User: The target is a bacterial HEPN domain-containing protein: MARLDQKGKRFEFLVGKIDKALDDNYYIEAMALTYSLFEERTYKLLERLNIPRKNGDKIFQCLTYFKDYVMNKKISVMPCKCSSDELTTWLQKEFLDSGLIDKIQIWRNKRNDVTHDLAKQDIDYENLEITAKEGRDYFRKYTALIMELKKMV

The starting minibinder is: DEEDEEDEEDVEGYTEEEIEELLERAQRLLERLIEAEDRGDEERARRLERKIRRIVRRFYRREDVLVRLIDRVIHNADMTFALVELIMEVYAEH

Here is the predicted structure of the unmutated complex.
Amino acid sequence: MARLDQKGKRFEFLVGKIDKALDDNYYIEAMALTYSLFEERTYKLLERLNIPRKNGDKIFQCLTYFKDYVMNKKISVMPCKCSSDELTTWLQKEFLDSGLIDKIQIWRNKRNDVTHDLAKQDIDYENLEITAKEGRDYFRKYTALIMELKKMV
Amino acid sequence: DEEDEEDEEDVEGYTEEEIEELLERAQRLLERLIEAEDRGDEERARRLERKIRRIVRRFYRREDVLVRLIDRVIHNADMTFALVELIMEVYAEH
């Protein structure tokens, strides 16, 4: 497999792997890939916005920090093509008011519950398919917004 | 002692201790795999993949165990992707 030296090519390649898993009905695997990419993108989102986190903080904590910083106007980075107020307003509208961050947090809980349900052999495969596809759809929206953010900061 | 005699390993009857040891080994192998790939050491990467695949194959019928392995590495996207690809390859063999 070619080394993924460029972020854009790496993400395109990895998103393709999620789609392949879904096409083959490997929903648990698709969710695992999606979760891991959510977390990686969230770490980079915090870093780009200079939002601190501790080592070991997981996606739940990181999304909570992001929401807090946007809601309380604590974002301090200097954007290259807009004011800091315009950046904060855009973040509020596109990530928070849209419900996207809350949906990702809910999805994260559903994915974690799948592990518990599988260990009990109590898994609902119809719900599993729905959850896997929701995660992939939320991830596409999230990634598109992060790519747009990269143009501003 | 005698209960270990003449055992044919068929993935059945792993103790929890044996499972944890194999999961820890697989995680370490995944870490080394990513390091080898980052260095461009393709021969070492292929050898490590084979070792990881053998462990995954032992748990083909134990999806709960494979998910535990996923959870061990899920915070590193490169390890997660390598592991999931190996899992899907093993599933495709069956």

Every structure and every effect on binding here is a computational prediction, not a measurement.

The first trial is p.Ala77Leu/p.Glu85Arg. Binder Ala77 grazes target Arg10, Ser36, Leu37 and Glu40, while Glu85 forms a salt bridge with target Lys17. Would the pair tighten or loosen the predicted grip?

Reply: Loosen it sharply, leaving no reliable pose. Arginine may repel target Lys17, though the two mutations are not separated here. The starting sequence remains the working design.

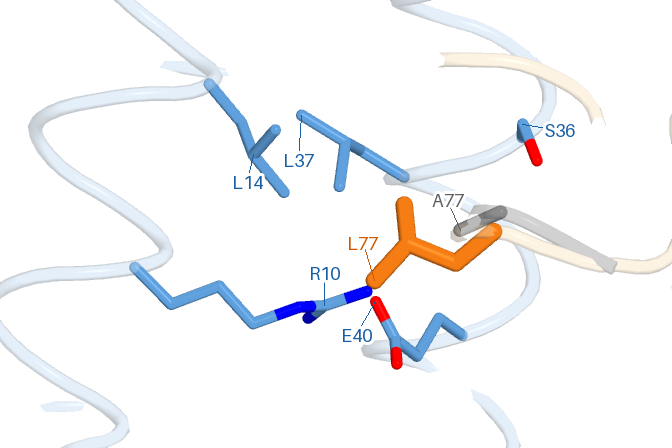
p.Ala77Leu, overlaid on the earlier pose near target Ser36, Leu37 and Glu40, with the old side chain gray, the new one orange and target residues blue. Dashes in these pictures mark polar contacts in a single prediction; the text follows the consensus of the predictions, so the two can differ.

User: Thr80, in binder helix 4, rests against target Ala32 and Ser36. Does p.Thr80His retain, exceed or fall short of the working design's predicted binding?

Reply: It falls far short, with no dependable placement. A histidine ring is probably too bulky so close to the target helix.

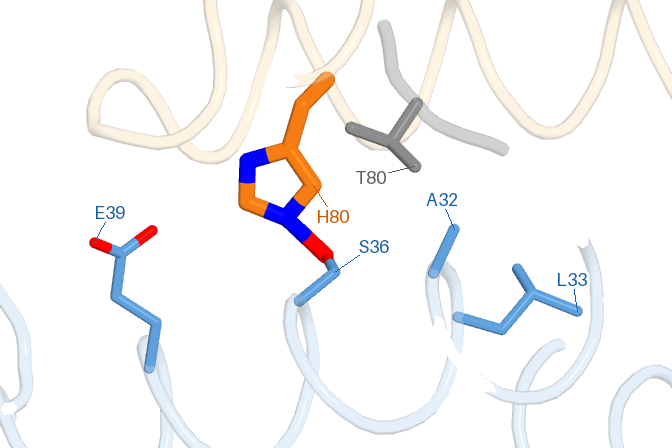
p.Thr80His near target Ala32 and Ser36.

User: Asp38, in binder helix 1, has no lasting target contact. Would p.Asp38Lys strengthen the modelled grip?

Reply: Yes, and this becomes the working design. Lys38 makes no lasting contact either, but binder Glu63 gains a hydrogen bond to target Tyr125, and binder Ile87 meets target Glu29. Any effect seems indirect, and the contacts do not reveal its cause.

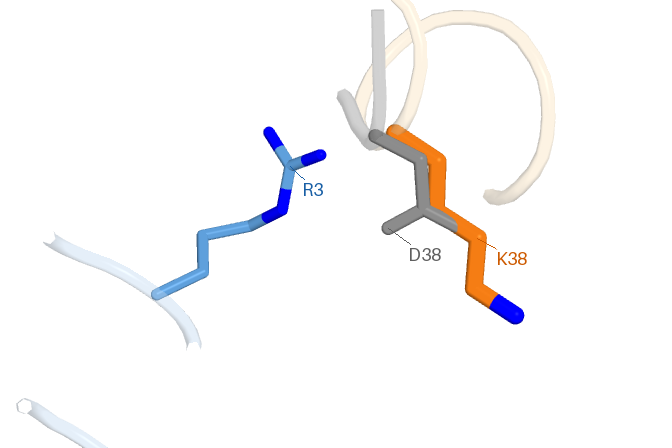
p.Asp38Lys with target Arg3.

User: Next is p.Lys38Tyr/p.Ile70Ala. Lys38 is free of the target, while Ile70, in binder helix 3, touches target Ala32. Is the predicted grip tighter or looser?

Reply: Much looser. Neither new residue holds a target contact. Binder Glu63 reaches target Ile28, but binder Met88 loses target Glu29. Shortening Ile70 may leave a hydrophobic gap, although removing Lys38 could also matter.

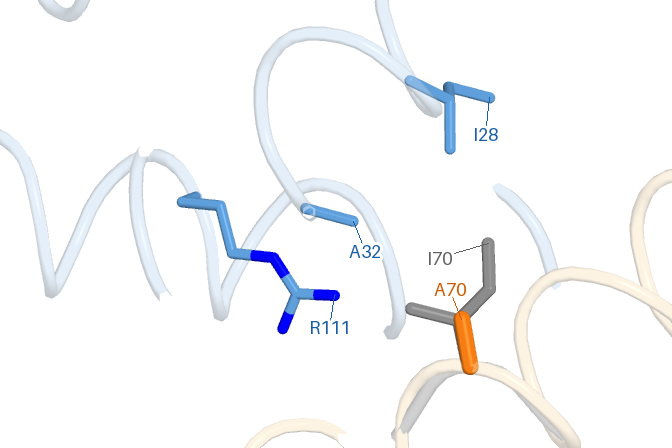
p.Ile70Ala near target Ile28, Ala32 and Arg111.

User: Binder Ile70 touches target Ala32, and Tyr91 lies against target Tyr26 and hydrogen-bonds to target Glu29. Does p.Ile70Tyr/p.Tyr91Phe match, exceed or fall short of the computed binding?

Reply: It falls well short, without a trustworthy pose. Tyrosine may crowd position 70, and phenylalanine lacks the hydroxyl that bonds to Glu29. Either could contribute.

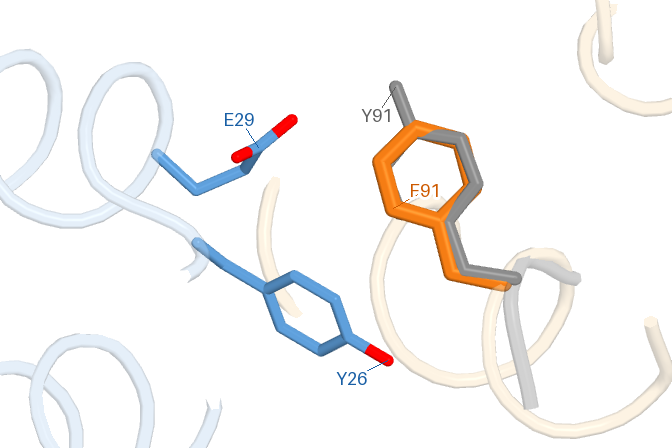
p.Tyr91Phe, overlaid on the earlier pose beside target Tyr26 and Glu29.

User: Binder Asp71 has a salt bridge to target Arg111 and a hydrogen bond to target Thr115, and Tyr91 engages target Tyr26 and Glu29. Would p.Asp71Asn/p.Tyr91Arg strengthen predicted binding?

Reply: No, it stays about level, so the working design is unchanged. Asn71 hydrogen-bonds to Arg111, while Arg91 keeps the Tyr26 contact and forms a salt bridge with Glu29. New contacts also appear with target Leu4, Ile28 and Ala119. Both positions still have polar partners, which may explain the tolerance.

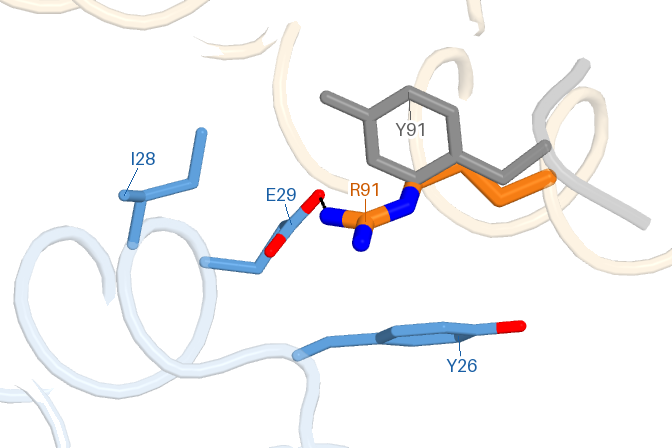
p.Tyr91Arg near target Tyr26, Ile28 and Glu29.

User: Binder Glu85 pairs with target Lys17. Would p.Glu85His tighten or loosen the modelled hold?

Reply: Loosen it greatly. Histidine only brushes Lys17, and binder Glu63 loses target Leu118 and Tyr125. The lysine appears to need a negatively charged partner.

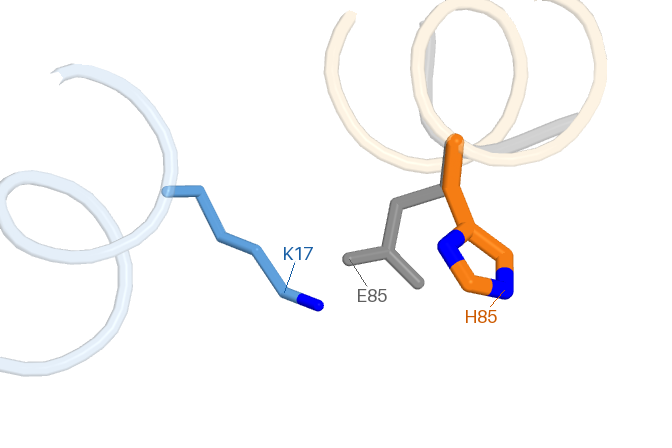
p.Glu85His beside target Lys17.

User: Ala77, early in binder helix 4, now skims target Arg10, Ser36 and Glu40. How does p.Ala77Leu alone compare with the working design in predicted binding?

Reply: It exceeds it, and joins Lys38 in the working design. Leucine settles against target Ser36, Leu37 and Glu40, plausibly filling space that alanine leaves empty. This points to Arg85 as the trouble in the first trial, though that variant also lacked Lys38.

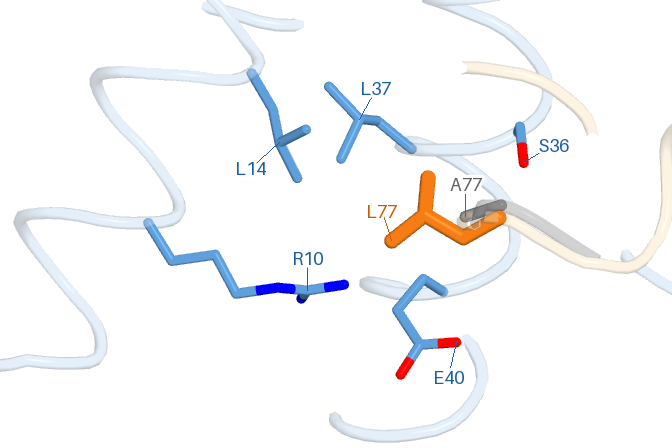
p.Ala77Leu among target Arg10, Leu14, Ser36, Leu37 and Glu40.

User: Phe81, in binder helix 4, nestles among target Leu14, Lys17, Leu33 and Leu37. Would p.Phe81Glu strengthen the expected grip?

Reply: No, it weakens it severely, and no convincing pose emerges. Despite the nearby lysine, burying a carboxylate among leucines is probably costly.

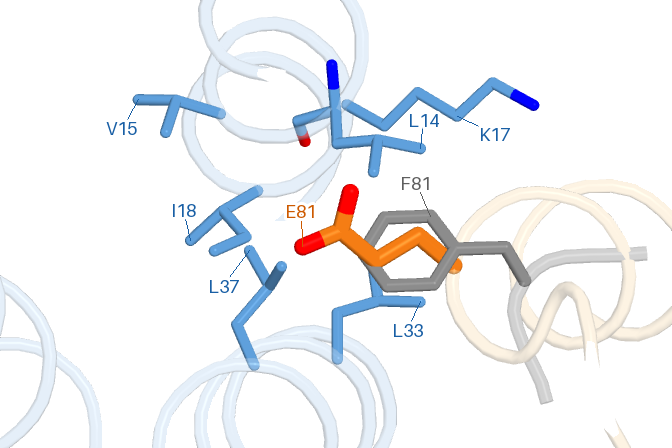
p.Phe81Glu, overlaid on the earlier pose near target Leu14, Lys17, Leu33 and Leu37.

User: Binder Asp71 bonds to target Arg111 and Thr115. Would p.Asp71Glu tighten or loosen the predicted grip?

Reply: Neither, likely, so Asp71 stays. Glutamate keeps the Arg111 salt bridge and leans on Thr115, which seems enough to accommodate its extra length. Elsewhere, binder Ile70 leaves target Ala32, and binder Glu63 nears the like-charged target Glu29.

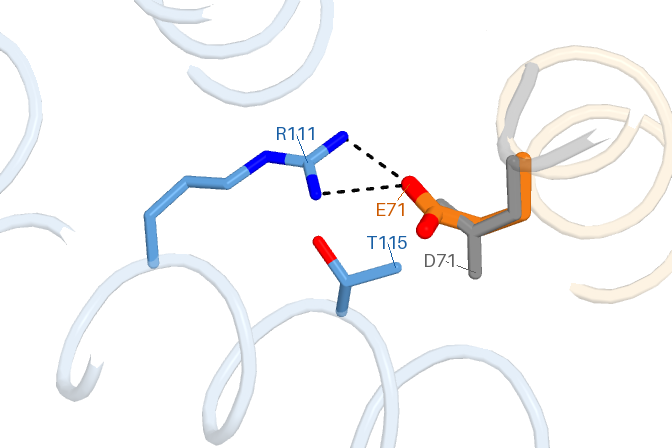
p.Asp71Glu beside target Arg111 and Thr115.

User: Binder Phe81 contacts target Leu14, Lys17, Leu33 and Leu37. Does p.Phe81Lys retain, exceed or fall short of the modelled binding?

Reply: It falls far short. Lysine still reaches Leu14 and Leu33 but loses the other two. With both charges faring badly, this patch appears to favor a nonpolar side chain.

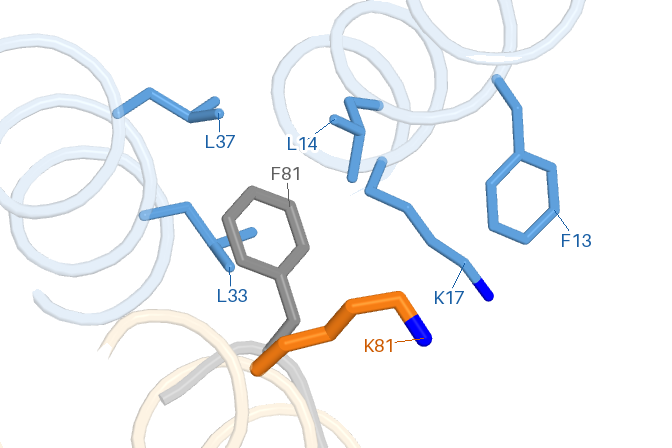
p.Phe81Lys near target Leu14, Lys17, Leu33 and Leu37.

User: In binder helix 4, Asp78 forms a salt bridge with target Arg10, and Val84 touches target Glu29 and Leu33. Would p.Asp78Ala/p.Val84Leu strengthen computed binding?

Reply: No, it weakens it greatly. Ala78 hardly reaches Arg10. Leu84 adds target Ala32, but binder Ile70 and Thr80 both lose that residue, and the bond from binder Glu63 to target Tyr125 goes. The missing salt bridge, crowding by leucine, or both could be responsible.

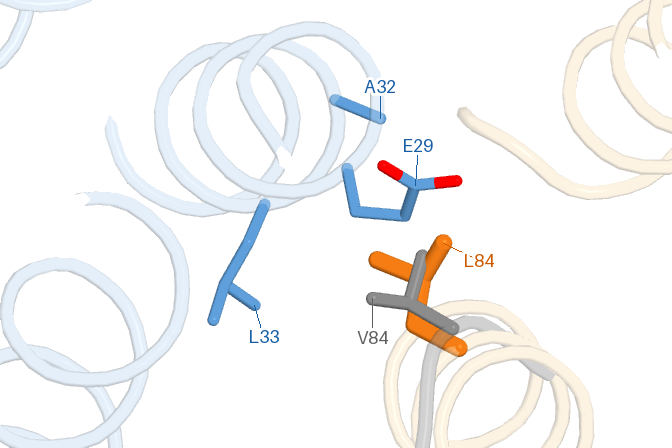
p.Val84Leu near target Glu29, Ala32 and Leu33.

User: Arg68, in binder helix 3, just grazes target Thr115. Is p.Arg68Tyr expected to tighten or loosen the grip?

Reply: Loosen it drastically, with no reliable pose. So faint an original contact does not explain that result.

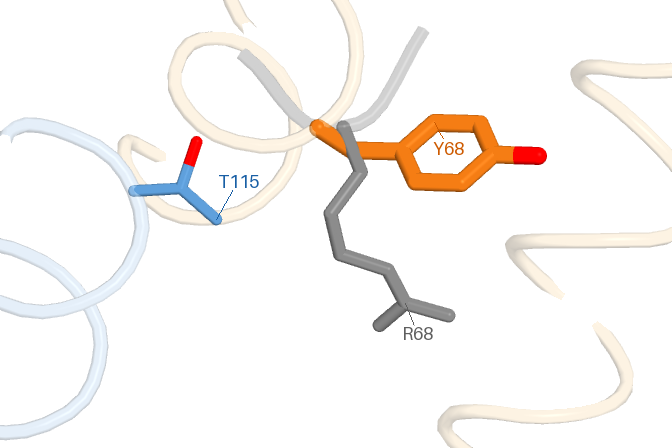
p.Arg68Tyr, overlaid on the earlier pose near target Thr115.

User: Binder Asp71 again bonds to target Arg111 and Thr115. Does p.Asp71Gln keep, exceed or fall short of the predicted binding?

Reply: It falls well short. Glutamine touches Thr115 but makes no bond to Arg111, and binder Tyr91 loses its hydrogen bond to target Glu29. Asparagine and glutamate both engage Arg111, so that polar link may matter more than charge itself.

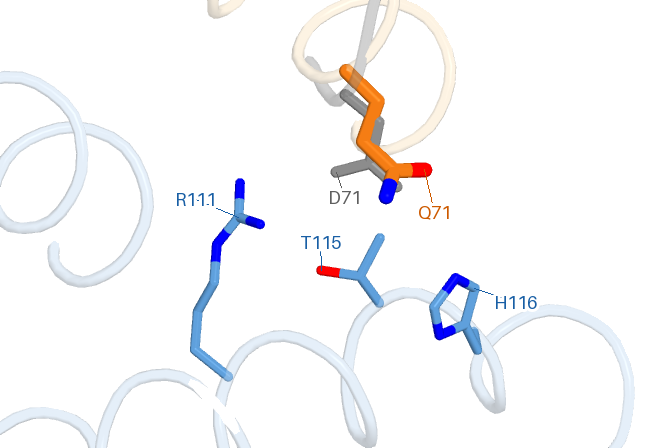
p.Asp71Gln near target Arg111, Thr115 and His116.

User: Binder Tyr91 touches target Tyr26 and hydrogen-bonds to target Glu29. Would p.Tyr91Arg alone strengthen the modelled grip?

Reply: No, it stays roughly where it is, and Tyr91 remains. Arginine contacts both residues, with a salt bridge to Glu29 that seems an even trade for the hydrogen bond. Binder Glu63 and Asp64 also pick up target Ile28 and Ala119, respectively.

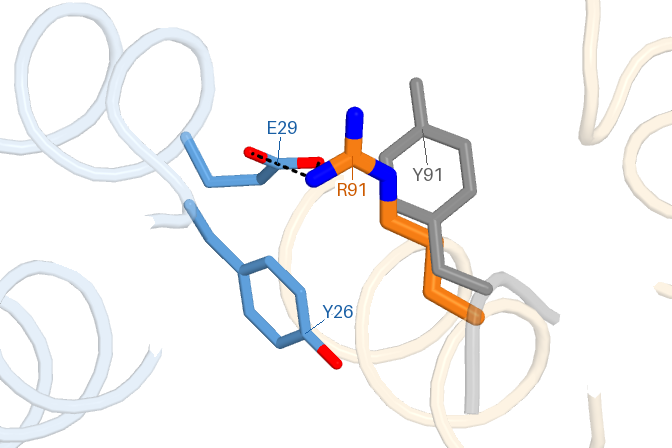
p.Tyr91Arg beside target Tyr26 and Glu29.

User: Binder Glu85 pairs with target Lys17, and Ile87 rests against target Glu29. Would p.Glu85Ala/p.Ile87Leu tighten or loosen the computed hold?

Reply: Loosen it sharply, leaving no credible pose. Losing the acid at 85 fits the earlier results there, though Leu87 may share the blame.

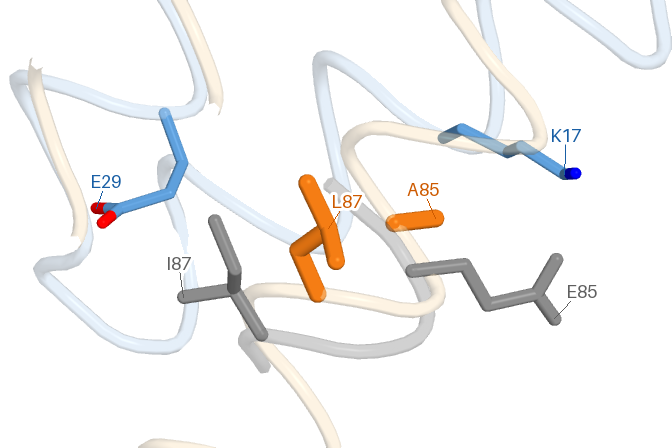
p.Glu85Ala/p.Ile87Leu, overlaid on the earlier pose near target Lys17 and Glu29.

User: Binder Phe81 sits among target Leu14, Lys17, Leu33 and Leu37, and Glu85 pairs with that same Lys17. Does p.Phe81Val/p.Glu85Asp retain, exceed or fall short of the predicted binding?

Reply: It exceeds it, and both mutations enter the working design. Val81 keeps all those contacts except Leu37, which binder Leu77 still covers, and Asp85 preserves the salt bridge. Shorter side chains of similar chemistry may let the helix seat more comfortably, but neither mutation can be credited alone.

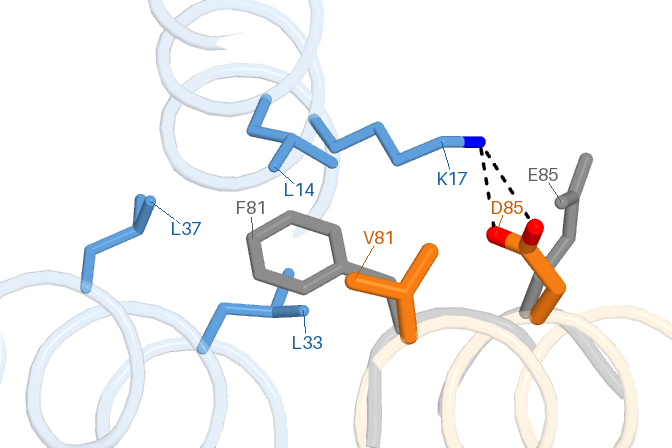
p.Phe81Val/p.Glu85Asp near target Leu14, Lys17, Leu33 and Leu37.

User: Binder Asp71 still bonds to target Arg111 and Thr115. Would p.Asp71Tyr strengthen the predicted grip?

Reply: No, it weakens it greatly. Tyrosine lies against both residues without bonding to either. Binder His75 gains target Tyr35, but contacts with target Tyr125, Leu118 and Ala32 are lost, and binder Glu63 nears target Glu29. As with glutamine, the missing polar link to Arg111 is a likely cause, perhaps compounded by bulk.

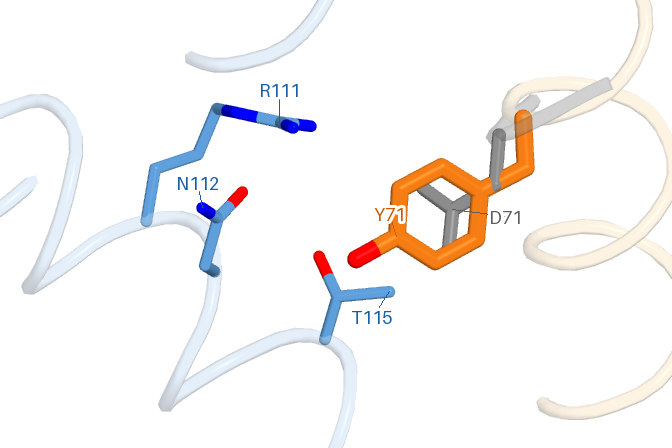
p.Asp71Tyr near target Arg111, Asn112 and Thr115.

User: Which design comes out best, and what does this target want?

Reply: The best carries p.Asp38Lys/p.Ala77Leu/p.Phe81Val/p.Glu85Asp and is predicted to bind far better than the start, with a confidently modelled interface: DEEDEEDEEDVEGYTEEEIEELLERAQRLLERLIEAEKRGDEERARRLERKIRRIVRRFYRREDVLVRLIDRVIHNLDMTVALVDLIMEVYAEH

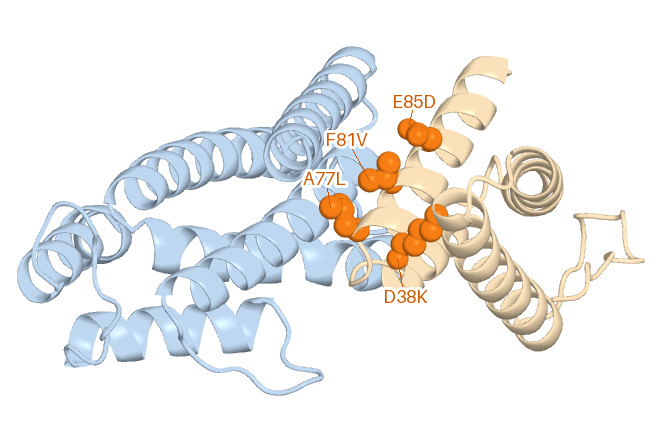
The final complex, with the target pale blue, the binder pale orange and side chains that differ from the start as orange spheres.

The predictions favor a nonpolar strip on binder helix 4, with Leu77 near target Leu14 and Leu37, Val81 against Leu14 and Leu33, and Val84 against Leu33. Compact Thr80 suits target Ala32 and Ser36. On helix 3, Val67 meets target Ile28 and Leu118, and Ile70 meets Ala32. In the loop between these helices, Ile74 and His75 engage target Tyr35, Ser36 and Glu39, though those two positions and Val67 are untested.

Around this core, the predictions favor acids facing the target's basic residues: binder position 85 opposite Lys17, 71 opposite Arg111 and, less certainly, 78 opposite Arg10. Asparagine also appears tolerated at 71, where it keeps a bond to Arg111. Tyrosine or arginine at binder position 91 suits target Tyr26 and Glu29, and lysine is preferred to aspartate at 38 despite making no steady contact.

The changes to avoid, on these predictions, are a charge at binder position 81, a bulky ring at 80, loss of the acid at 85, tyrosine at 68, and any side chain at 71 that gives up the polar bond to target Arg111.